The target was the UPF0102 protein FJZ97_07270 from Chloroflexota, with the sequence: MSPPSLGAWGEARAREHLLAQGYTLLASNWRCREGELDLVAEIEGTLVFVEVKTRRSTAYGRPEEAISARKARHLVQAALSYLEASQVADRDWRVDVIAITAARGPRLVQLEHFVDALHGERA

The starting minibinder had the sequence: SNKTKKQILAKIDELLDFAENNKDEIPPTKVKVFKKQLIKLGKEMKKKKPDLKKLKEIALIIKLAEVKGAEEIIEDLMILMEKYIAENQ

Backbone model:
């Protein structure tokens, strides 16, 4: 059996983190015409759309905590589609980023959870 | 400027009126999202020091809701928001 992709491995780590922090997981890899949502979760009545970013520790640069403007548009479009399809448009919601750095194996080196990270760029 | 802020608040009110007057022609979920974000925008705009990042986020959601029939009013709002943000950077 083939090992999971780095992305699938990272999503599993993100799911574990969210559960440990008290979130309820509602969906994963939710797709629509305009984009996709890696994870959909809930905490204290708030819907949380989570973008998971995974890279190897040997990759150049740091894990990106901000979402590019293009990605933000796609995430908002996917979020709006989810709200419509699930008939929960009156719920509070936000977009979070979970940035994961992996070593060989893969092994978790770092996990950072950036709450309310729907921005075009970092300052 | 205070003038731009007043123009934005007026456009928010215009869009809220549009959504209420046309709610039977707009998907109910879109109406709810649209109205909620307009209210949030108005509340943020009324603060002494509005958070410019929050303003950009709310404006993006309003635009991407793509409420049919409101396109011109929404574009007017976006132009005013860009002006306000540029003035307050």
């Amino acid at each position: 059996m083939s090992p999971p992709s780095l992305g699938a491995w990272g999503e599993a780590r993100a799911r574990e983190h969210l559960l440990a922090q008290g979130y309820t997981l509602l969906a994963s890899n939710w797709r629509c015409r305009e984009g996709e949502l890696d994870l959909v979760a809930e905490i204290e009545g708030t819907l949380v759309f989570v973008e998971v970013k995974t890279r190897r520790s040997t990759a150049y640069g740091r894990p990106e905590e901000a979402i590019s403007a293009r990605k933000a548009r796609h995430l908002v479009q996917a979020a709006l589609s989810y709200l419509e399809a699930s008939q929960v448009a009156d719920r509070d919601w936000r977009v979070d980023v979970i940035a994961i750095t992996a070593a060989r194996g893969p092994r978790l080196v770092q996990l950072e959870h950036f709450v309310d990270a729907l921005h075009g760029e970092r300052a | 400027s205070n003038k731009t802020k007043k123009q934005i608040l007026a456009k928010i009110d215009e869009l809220l009126d549009f959504a209420e007057n046309n709610k039977d022609e707009i998907p109910p979920t879109k109406v709810k999202v649209f109205k909620k974000q307009l209210i949030k925008l108005g509340k943020e705009m009324k603060k002494k020091k509005p958070d410019l990042k929050k303003l950009k986020e709310i404006a993006l959601i309003i635009k991407l809701a793509e409420v049919k029939g409101a396109e011109e009013i929404i574009e007017d709002l976006m132009i005013l928001m860009e002006k306000y943000i540029a003035e307050n950077q």

All structures and binding outcomes described here were predicted computationally, and none was measured.

The first design carried E57S, in helix 3 of the binder, and was predicted to improve binding greatly. The glutamate had rested against target L118 with its negative charge close to that of target D116. Serine instead hydrogen-bonded to D116 and to the L118 backbone, so the gain probably came from exchanging repulsion for compatible polar contacts. This design became the baseline.

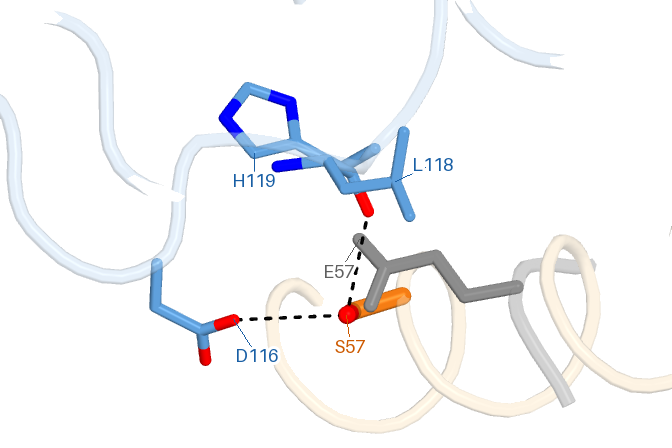
E57S beside target D116, L118 and H119, with the old side chain gray, the new one orange and target residues blue. Only one of the repeated predictions is pictured each time, with dashes for its possible hydrogen bonds; some don't hold up in repeat predictions, and the text doesn't count them.

E25D, in helix 1, was predicted to be neutral and was not kept. Neither glutamate nor the shorter aspartate made lasting contact with the target.

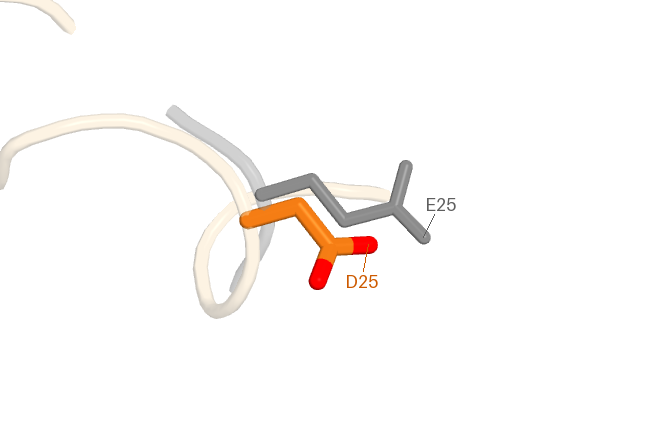
E25D, with no target residue near enough to be drawn.

With V33Y, in helix 2, the design was far less likely to bind, by the model. Valine had packed against target L80, whereas the tyrosine variant could not be placed reliably on the target. The aromatic ring may have been too large for this space, and valine was retained.

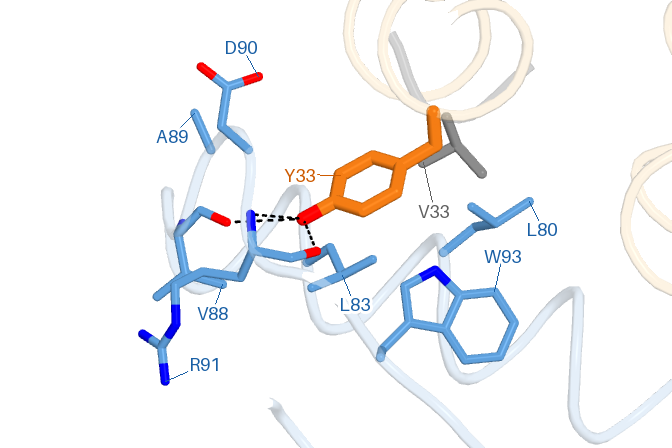
V33Y among target residues including L80, L83, A89 and W93.

One turn along the helix, K36Y underperformed in silico and was discarded. Lysine had formed a salt bridge with target D92 and a hydrogen bond to the backbone of target D90, while tyrosine only lay against D90 and its neighbour R91. Binder K40 took up a salt bridge to D92, apparently without making good the loss.

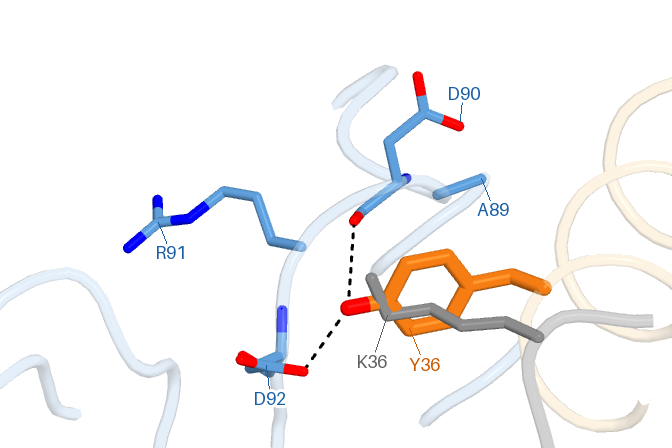
K36Y with target A89, D90, R91 and D92.

The loop mutation E66Q was predicted to impair binding and was set aside. Glutamate had formed a salt bridge with target R73, but the uncharged glutamine only grazed target R73 and Q77, and binder S57 lost both its hydrogen bonds to the target. As the two side chains are similar in size, the missing charge was the likely cause.

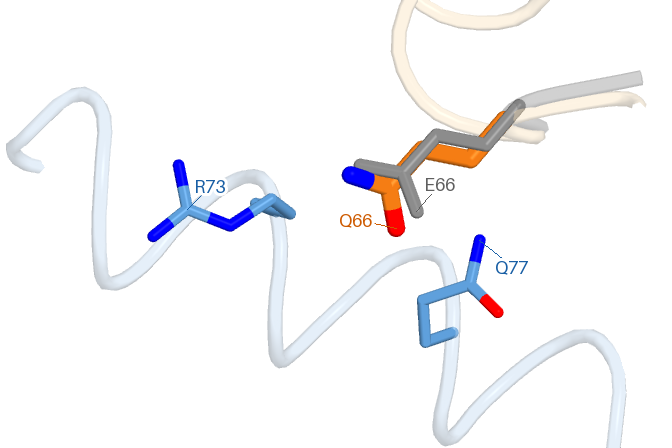
E66Q near target R73 and Q77.

K53D, in helix 3, came out level in the prediction, leaving the baseline unchanged. Both residues packed against target H119, a contact that seemed indifferent to charge. Binder S57 lost its hydrogen bond to the target L118 backbone at no evident cost.

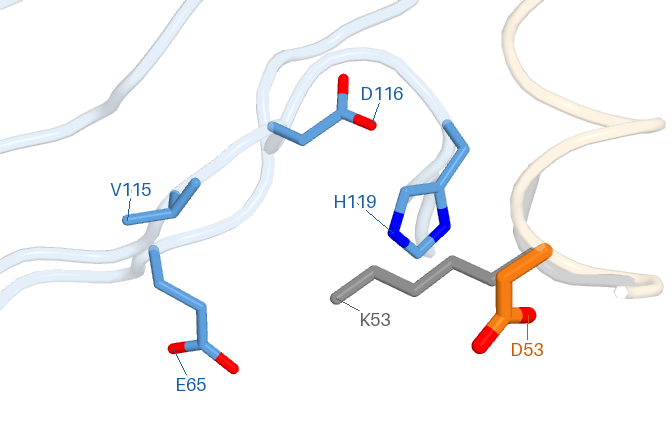
K53D with target E65, V115, D116 and H119.

L60Q, in the same helix, was predicted to be beneficial and joined E57S in the baseline. Glutamine preserved leucine's packing against target L118 and H119, reached target G120 and hydrogen-bonded to the H119 backbone. A polar tip plausibly suited the exposed backbone of this loop. Elsewhere, binder K40 gained a hydrogen bond to the target W93 backbone, while binder S57 lost its two, suggesting that E57S had helped mainly by removing a charge.

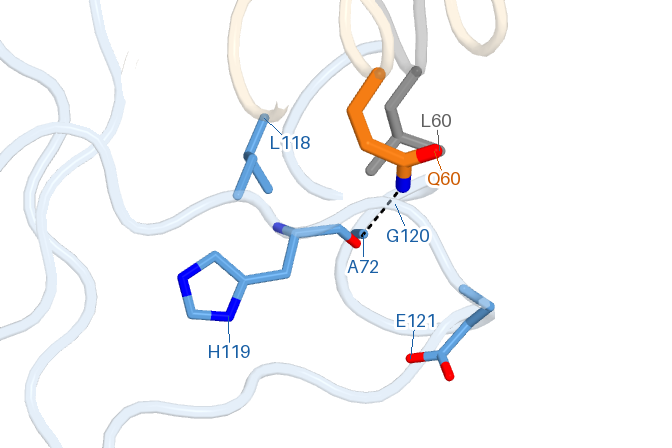
L60Q beside target A72 and L118 to E121.

The design carrying E66W came out far behind in the prediction and was dropped. Tryptophan could not reproduce the salt bridge to target R73, and no dependable model of the complex emerged. Its bulk may have compounded the loss of charge.

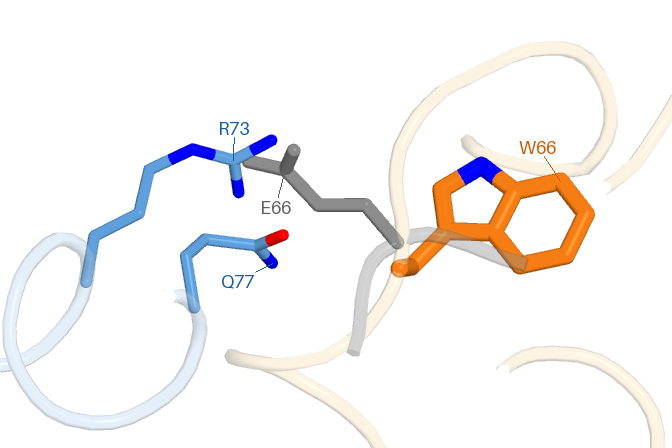
E66W near target R73 and Q77.

In helix 4, E82D made no appreciable difference to predicted binding and was not adopted. The shorter acid gave up glutamate's contact with target R122, which therefore seemed to contribute little.

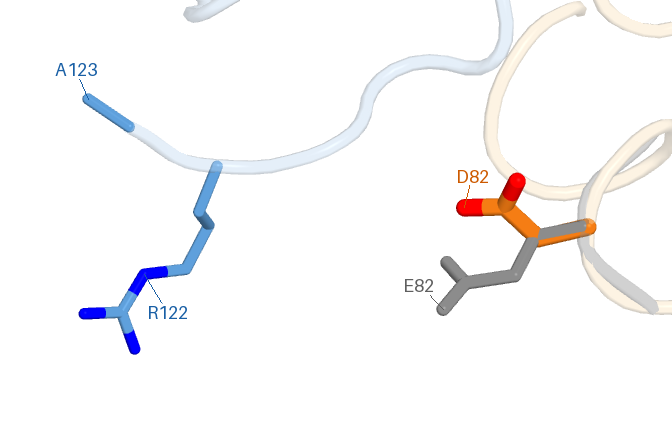
E82D with target R122 and A123.

Q60S performed on a par with the baseline in silico, so glutamine stayed. Serine packed only against target L118, but formed a hydrogen bond to the target backbone at G120 in place of H119. Polarity thus appeared to matter more than length at this position.

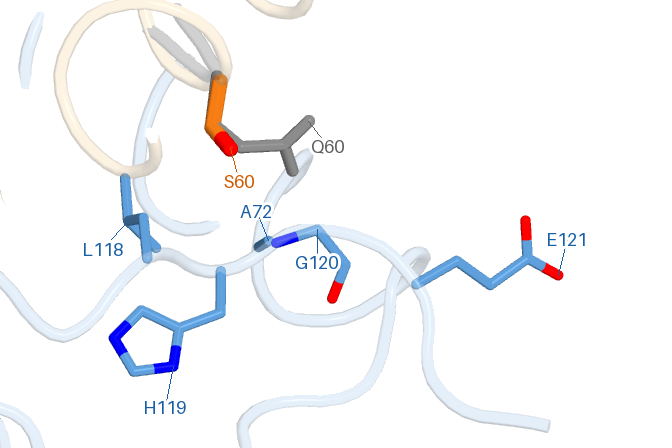
Q60S beside target A72 and L118 to E121.

E66M was predicted to impair binding severely and was rejected. Methionine is flexible like glutamate but has no charge to pair with target R73, and the binding mode became uncertain. All three uncharged replacements had fallen behind, the hydrophobic ones furthest, which pointed to the salt bridge as an anchor.

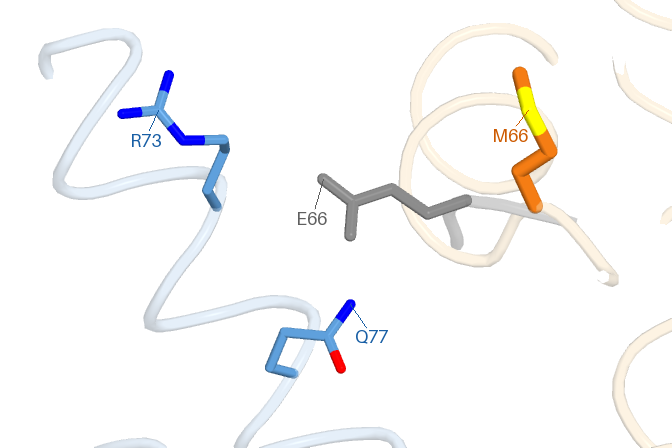
E66M near target R73 and Q77.

L64V, in helix 3, underperformed by a wide margin in silico and was not retained. Leucine had packed against A72, R73 and V76 of a target helix. Valine kept the latter two contacts and the hydrogen bond from its backbone to target Q77, but no longer reached A72. Binder K36 also lost packing against target D90 and R91, and binder K40 lost its bond to target W93, so the disturbance seemed to spread across the interface.

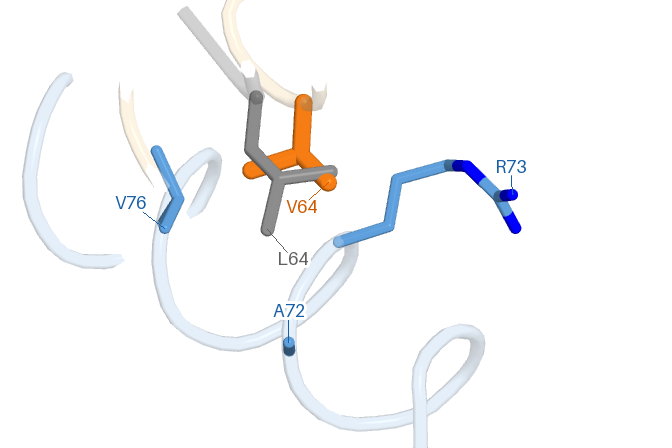
L64V facing target A72, R73 and V76.

Q37K, in helix 2, came out ahead in the prediction and was added to the baseline. Glutamine had scarcely reached target W93, whereas lysine packed against it and hydrogen-bonded to its backbone, a bond that binder K40 gave up. The longer side chain probably helped by providing both an aliphatic surface and a donor within reach of the backbone.

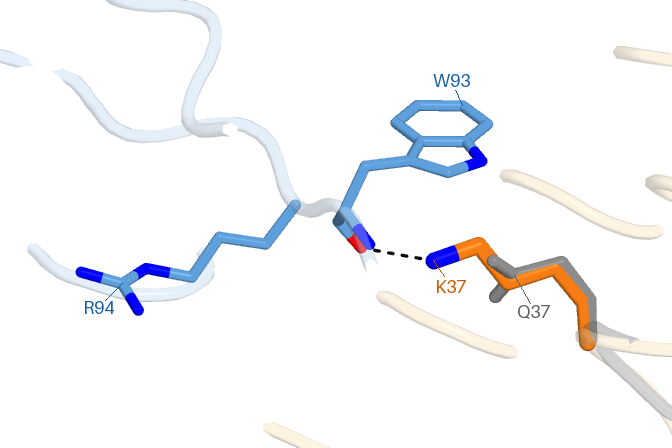
Q37K beside target W93 and R94.

By the model, K30Y in the same helix made the design less likely to bind, and lysine was kept. Tyrosine maintained the packing against target L80 and added a hydrogen bond to target Q77, as did the backbone of binder A65. These contacts did not explain the decline.

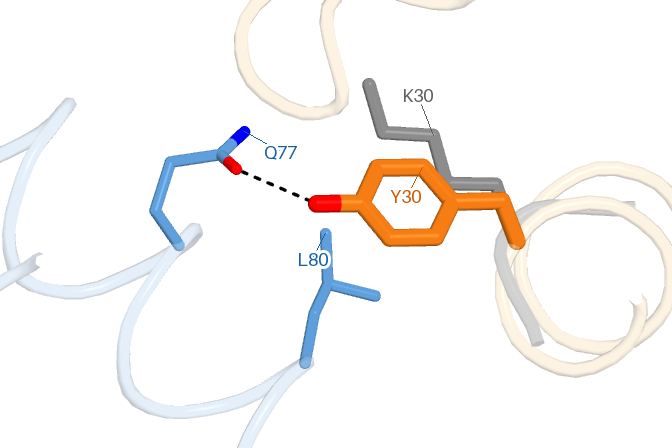
K30Y with target Q77 and L80.

L64A was predicted to be deleterious and was not carried forward. Alanine retained the contact with target V76 and the backbone hydrogen bond to target Q77, but lost target A72 and R73. Both shorter replacements thus suggested that leucine's reach mattered. Size alone could not explain why valine had cost more than alanine, although its β-branched shape may have been less suited to the helix.

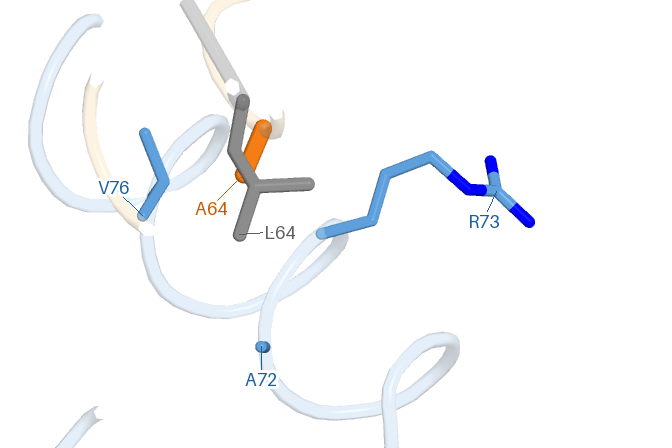
L64A facing target A72, R73 and V76.

I61D, also in helix 3, fell far behind the baseline in the prediction and was discarded. Isoleucine had lain against target W93 and L118, while the aspartate variant had no well-defined placement. Burying a carboxylate against these hydrophobic side chains would probably have been costly.

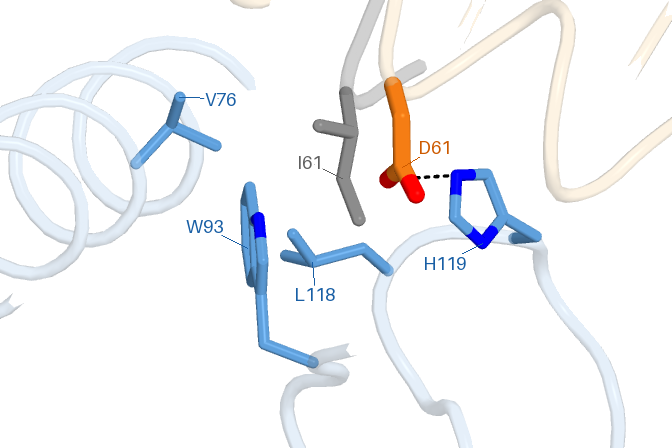
I61D among target V76, W93, L118 and H119.

A65G, at the end of helix 3, was predicted to be neutral, and alanine remained. Both residues only brushed target V76, Q77 and L80, so the methyl group apparently added little. Binder K30 lost its contact with L80 without a noticeable penalty.

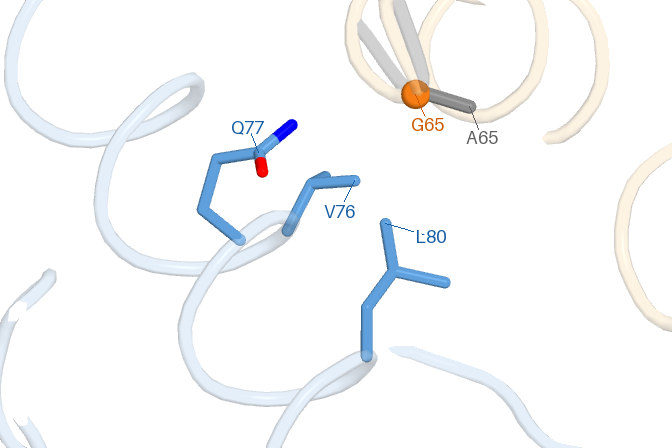
A65G near target V76, Q77 and L80.

The best design overall combined E57S, L60Q and Q37K. It far outperformed the starting minibinder in silico, and its interface was predicted with confidence.

Its sequence was: SNKTKKQILAKIDELLDFAENNKDEIPPTKVKVFKKKLIKLGKEMKKKKPDLKKLKSIAQIIKLAEVKGAEEIIEDLMILMEKYIAENQ

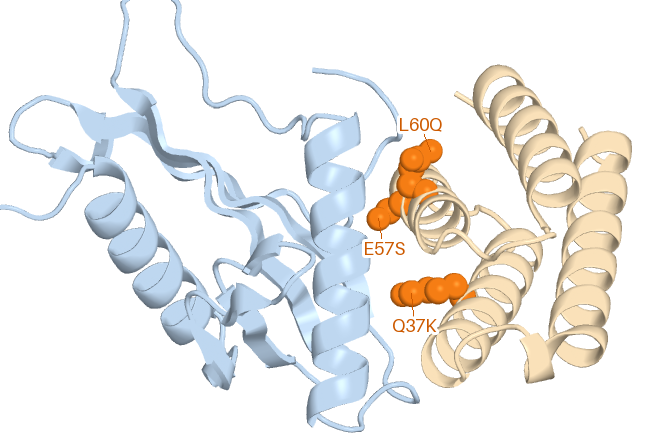
The final complex, with the target pale blue, the binder pale orange and the side chains that differ from the start as orange spheres.

Taken together, the predictions favored a closely fitted hydrophobic centre on binder helices 2 and 3. This called for a compact side chain at V33 against target L80 and W93, a nonpolar one at I61 against target W93 and L118, and the reach of L64 across target A72, R73 and V76. Around this centre they favored complementary charges, with binder K36 paired to target D92 and binder E66 to target R73. They also preferred polar groups near the target backbone, namely lysine at binder position 37 beside W93, and glutamine or serine at 60 beside the L118 to G120 loop. A small, uncharged residue suited position 57, next to target D116.

The binder features to avoid, by the model, were an acid at 57 or 61, tyrosine at 30, 33 or 36, a shorter side chain at 64 and loss of the negative charge at 66. The mutations tried at positions 25, 53, 65 and 82 had little predicted effect on binding.